Side-chain swaps in a nanobody against a nucleoside diphosphate kinase regulator

The target is the nucleoside diphosphate kinase regulator from Massilia.

Target sequence: MTHKLPRIFVSSTDFERLMARLRALPIADADRLQGLADELDRADVRDCRAMPADVVMMGSTVTFAIGTGADLTLTLVYPDEMDGQADRISVFAPVGSALLGLPVGARIEWPRPDGLTQLITIKQVS

Starting nanobody, numbered sequentially along the chain: QVQLVESGGGLVQAGGSLRLSCAASGRTSSISQIGWFRQAPGKEREIVGAINLGLDRPYYADSVRGRVTISRDYAQNTVYLQMNSLKPEDTAVYYCAADTRDSYEGLYSPEDYDYWGQGTQVTVSS

All structures and binding outcomes here are computed predictions, not experimental measurements.

The first variant applies S30R, G54A and R57F to the starting nanobody, our initial reference. S30 rests on target P113, G54 shares a backbone hydrogen bond with target V95, and R57 lies against target L74 while hydrogen bonding to the backbone of target A86. Predicted binding is far weaker. No reliable bound arrangement emerges, so the loss cannot be traced to one swap.

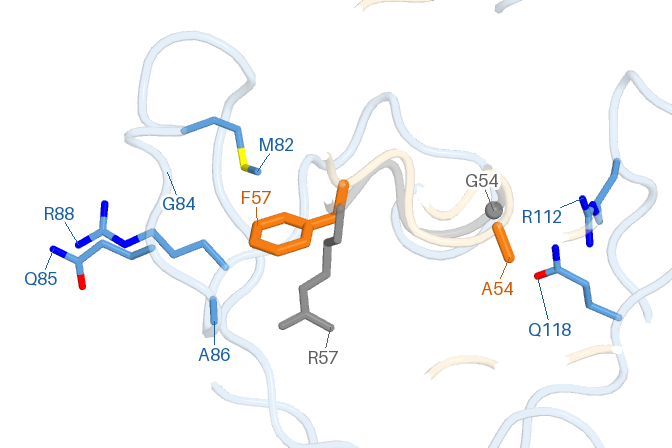
R57F and G54A near target A86, R88 and R112, with old side chains gray, new ones orange and target residues blue. Dashes in these pictures mark polar contacts in a single prediction; the text goes by what most predictions agree on, which may be fewer bonds.

The next variant combines S29G and G54Y. S29 has no lasting target contact, and G54 offers only its backbone bond. This design ranks far better and becomes the reference. Y54 keeps the bond to target V95, lies against target W110 and P113, and hydrogen bonds to target R112. G29 merely grazes target P113 and D114, while binder Y104 gains a hydrogen bond to target Q118. An aromatic ring plausibly suits the tryptophan and proline surface, though a more flexible loop at G29 may also contribute.

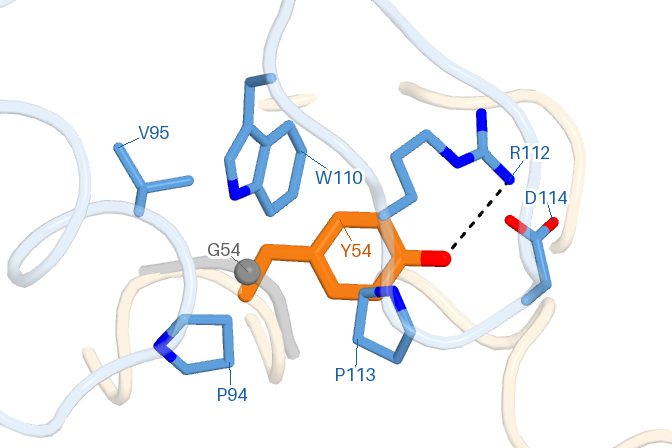
G54Y among target V95, W110, R112 and P113.

Y54L and T100L replace that ring and a threonine with no steady target partner. The variant comes out far behind in the prediction. L54 retains the backbone bond and meets target P94, but gives up W110, R112 and P113; L100 finds no partner. Losing the tyrosine's reach is a likely cause, although an effect of T100L on loop shape cannot be excluded.

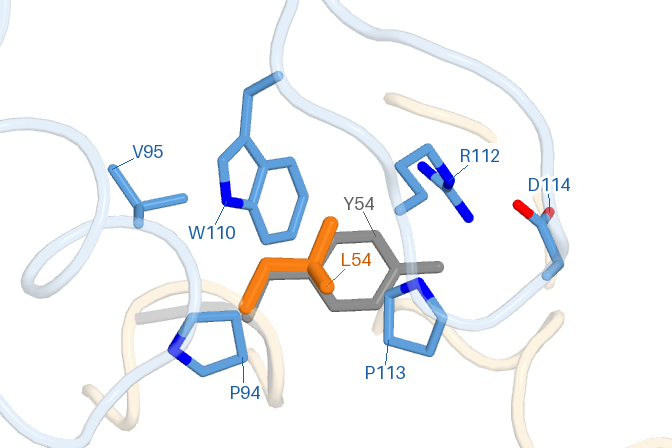
Y54L beside target P94, V95, W110 and P113.

G29A and D102Y alter the glycine near target P113 and an aspartate that, in the reference, forms a salt bridge with target R112. The pair is predicted to bind much more weakly. The model cannot place this nanobody with confidence. Tyrosine lacks the charge that complements arginine, which may explain part of the loss.

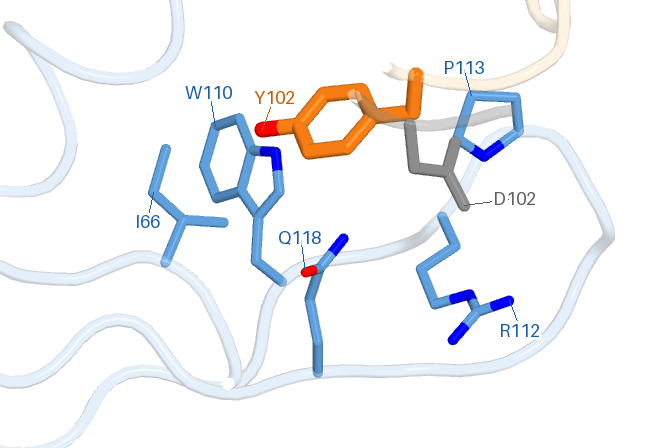
D102Y near target W110, R112 and Q118.

Another variant carries G29Y, L55V and D102T. Besides the glycine and the salt-bridging aspartate, it changes a leucine that nestles against target I89 and V95. It ranks far worse, with no dependable bound structure. Valine may fall short of the hydrophobic patch, and threonine is uncharged, but neither effect is separable from the added bulk at position 29.

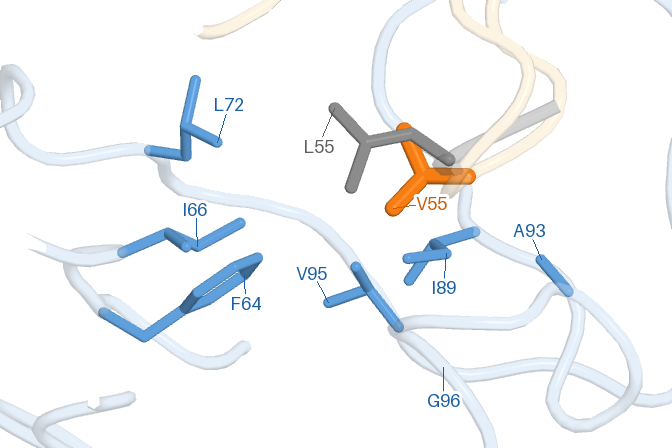
L55V, overlaid on the reference pose, near target F64, L72, I89 and V95.

D56S and D102W exchange two binder aspartates, the first resting on target A93 and the second paired with target R112. Predicted binding is much weaker, and the placement is uncertain. Removing the charge opposite R112 is again a reasonable suspect, though D56S may add to the cost.

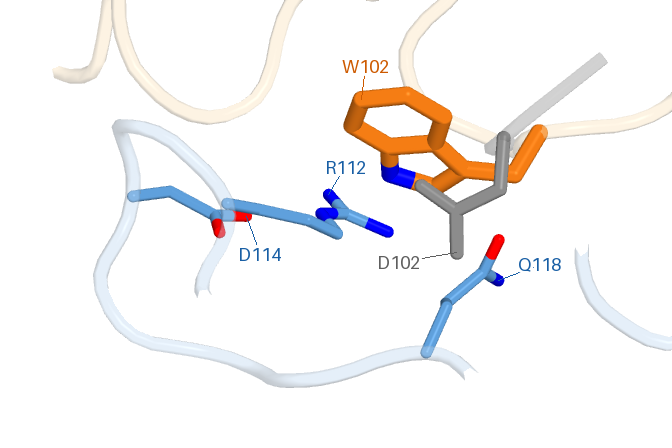
D102W, overlaid on the reference pose, near target R112, D114 and Q118.

L53Y and R57F introduce two rings into CDR2, the nanobody's second binding loop. L53 only brushes target P94, whereas R57 contacts target L74 and A86. The variant falls far behind in the prediction and has no convincing bound arrangement. Rigid rings may fit poorly here, but there are no reliable contacts to confirm this.

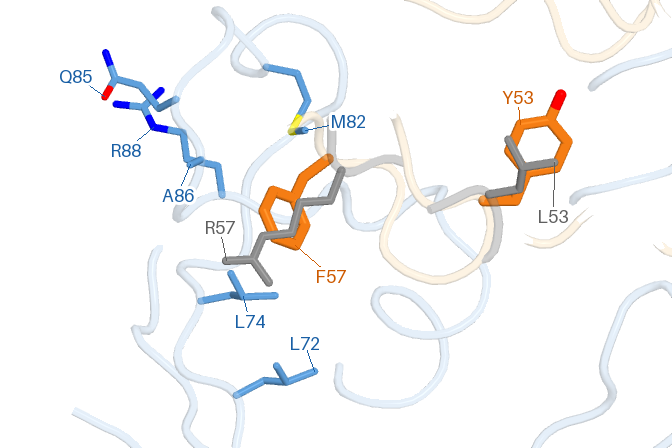
R57F and L53Y with target L72, L74, A86 and R88.

Y54L returns alongside D102E, changing the ring on target W110 and P113 and the aspartate paired with target R112. This variant ranks far worse. L54 keeps only its backbone bond, and E102 skims target R112 and L116 to Q118 without forming a salt bridge. Binder S30 gains a backbone hydrogen bond to target R112, while binder R57 leaves target L74. The missing ring could explain the result, but the contacts also suggest that length matters alongside charge at position 102.

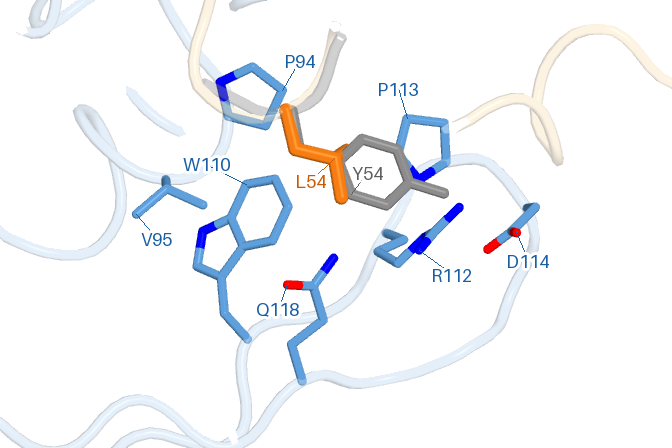
Y54L near target V95, W110, R112 and Q118.

R57V and G106K replace the arginine on target L74 and A86 and a glycine with no steady contact. The variant is predicted to bind more tightly, and both swaps enter the reference. V57 sits against target A86 and I89, while K106 just reaches A86. A compact hydrophobic side chain may suit this patch better than arginine or the phenylalanine tried earlier, although the lysine could share the credit.

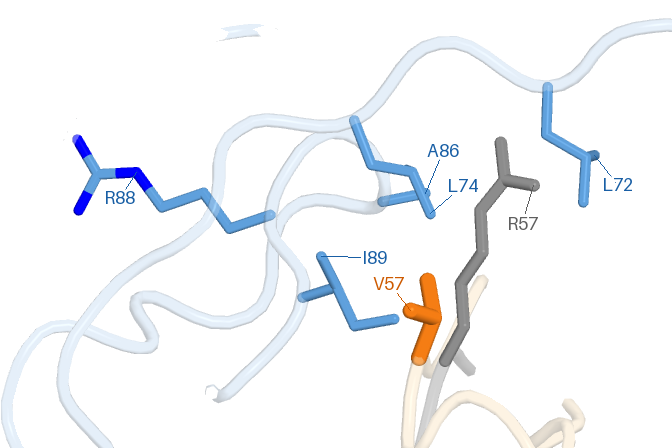
R57V beside target L74, A86 and I89.

D56E, R101G and S109G lengthen the acid resting on target A93 and remove two CDR3 side chains that lack stable target contacts. The design comes out ahead in the prediction and becomes the reference. E56 spans target A93 and P94. Elsewhere, binder V57 gains target L74, binder P58 meets target G84, and the nanobody's framework Y74 trades contact with target P94 for a hydrogen bond to target R32. The longer acid and more flexible loop may together let the interface settle differently.

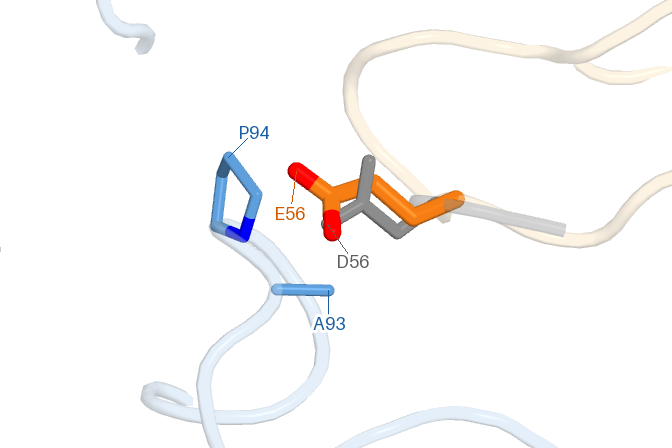
D56E beside target A93 and P94.

T100V and Y108R change two CDR3 residues that do not steadily engage the target. Predicted binding is essentially unchanged, so the reference stays. Neither new residue finds a partner. Binder V57 loses target I89, Y74 loses its hydrogen bond to target R32, and D102 loses its salt bridge. These losses do not explain the level result, and they caution against treating that bridge as indispensable.

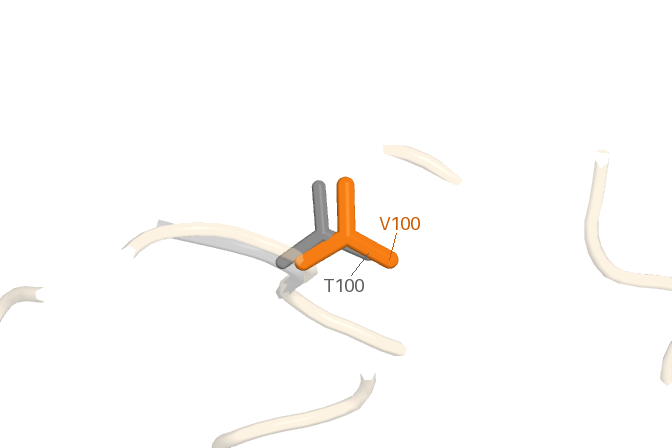
T100V, with no target residue close enough to be drawn.

L55M, D102Q and Y104F alter three contacting residues. L55 now lies on target L72 and V95, D102 pairs with target R112, and Y104 rests on target I66 and Q118, hydrogen bonding to the latter. The variant is predicted to bind far more weakly. M55 keeps the leucine's partners and adds target I89, Q102 rests on target P113, and F104 meets target I66 and W110. Binder Y54, E56 and P58 also shed contacts. The new packing apparently cannot offset these losses together with those of the salt bridge and the tyrosine's hydrogen bond.

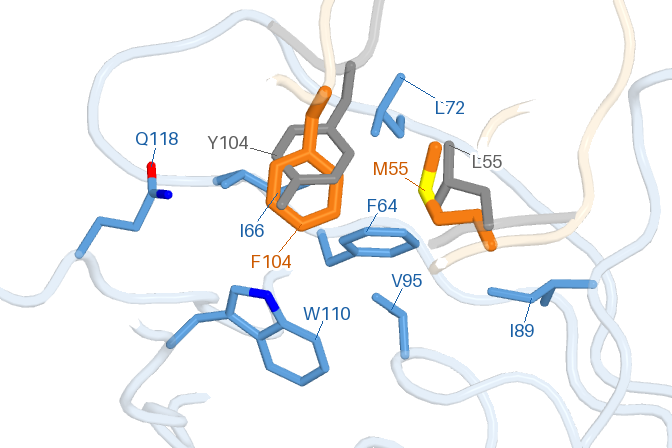
L55M and Y104F among target I66, L72, V95, W110 and Q118.

L53V and P58S change the leucine that brushes target P94 and the proline on target G84. The result ranks far worse. V53 still grazes P94, and S58 only skims target A86. Binder V57 loses target L74, Y74 its hydrogen bond to target R32, and Y104 its packing against target Q118. Such scattered losses suggest that the proline, the leucine or both help hold CDR2 in a shape that seats the whole nanobody.

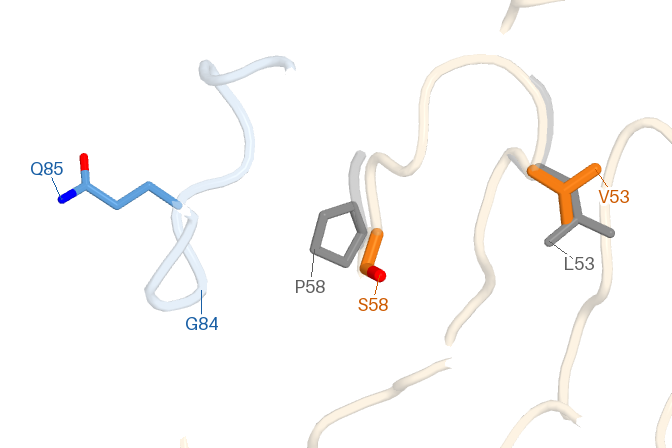
P58S and L53V with target G84 and Q85.

N52F and Y108R replace two residues without persistent target contacts. The variant ranks about level with the reference and is not kept. Neither new side chain engages the target. Binder P58, Y60 and Y74 gain contacts with target Q85, G84 and P94, respectively, while binder L55, E56 and Y74 lose others, so the shifts may simply cancel.

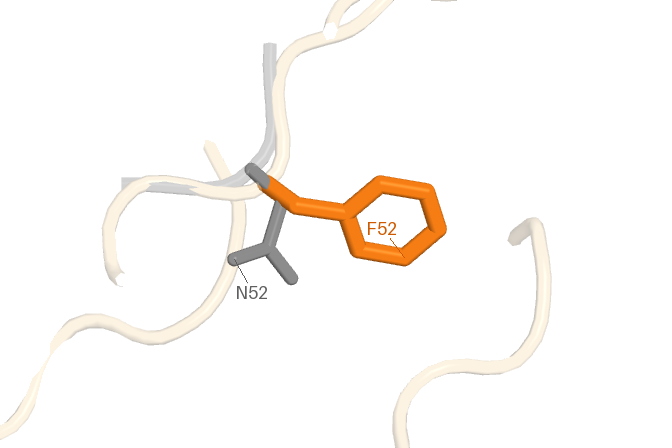
N52F, with no target residue near enough to be shown.

L53T, V57S and Y104A shrink three side chains. L53 borders target P94, V57 covers target L74, A86 and I89, and Y104 engages target I66 and Q118. Predicted binding is far weaker, and no trustworthy complex emerges. Removing nonpolar surface from two loops at once is a plausible cause.

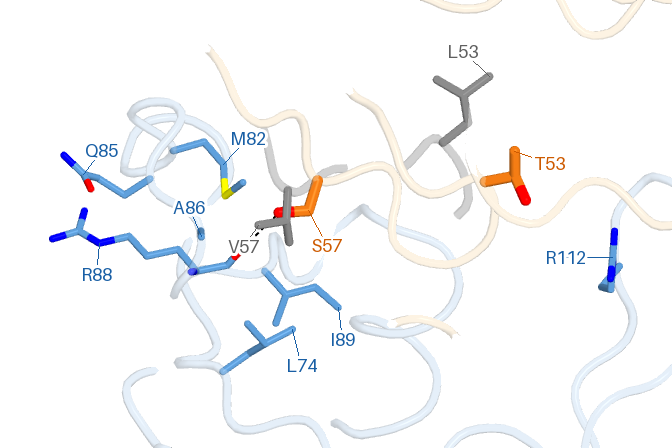
V57S and L53T near target L74, A86 and I89.

The best design overall carries S29G, G54Y, D56E, R57V, R101G, G106K and S109G. It ranks far better than the start, and its interface is predicted with confidence.

Final sequence: QVQLVESGGGLVQAGGSLRLSCAASGRTGSISQIGWFRQAPGKEREIVGAINLYLEVPYYADSVRGRVTISRDYAQNTVYLQMNSLKPEDTAVYYCAADTGDSYEKLYGPEDYDYWGQGTQVTVSS

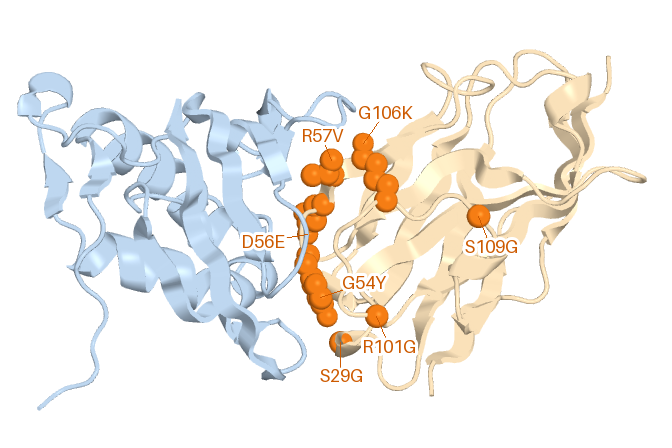
The final complex, with the target pale blue, the binder pale orange and side chains that differ from the start as orange spheres.

Against this target, the predictions favor an interface carried by binder positions 54 to 58. Position 54 suits a tyrosine that covers target W110, R112 and P113 while its backbone bonds to V95. Next come leucine at 55 for target L72 and V95, glutamate at 56 along target A93 and P94, a compact hydrophobic valine at 57 for target L74, A86 and I89, and proline at 58 against target G84. Support comes from a short acid at 102 facing target R112, tyrosine at 104 for target I66 and Q118, and framework Y74 on target R32.

The predictions disfavor variants that put leucine at 54, put phenylalanine or serine at 57, or replace binder L53, L55, P58, D102 or Y104, even conservatively. Because every variant combines swaps, these preferences are firmer as a pattern than as verdicts on single residues.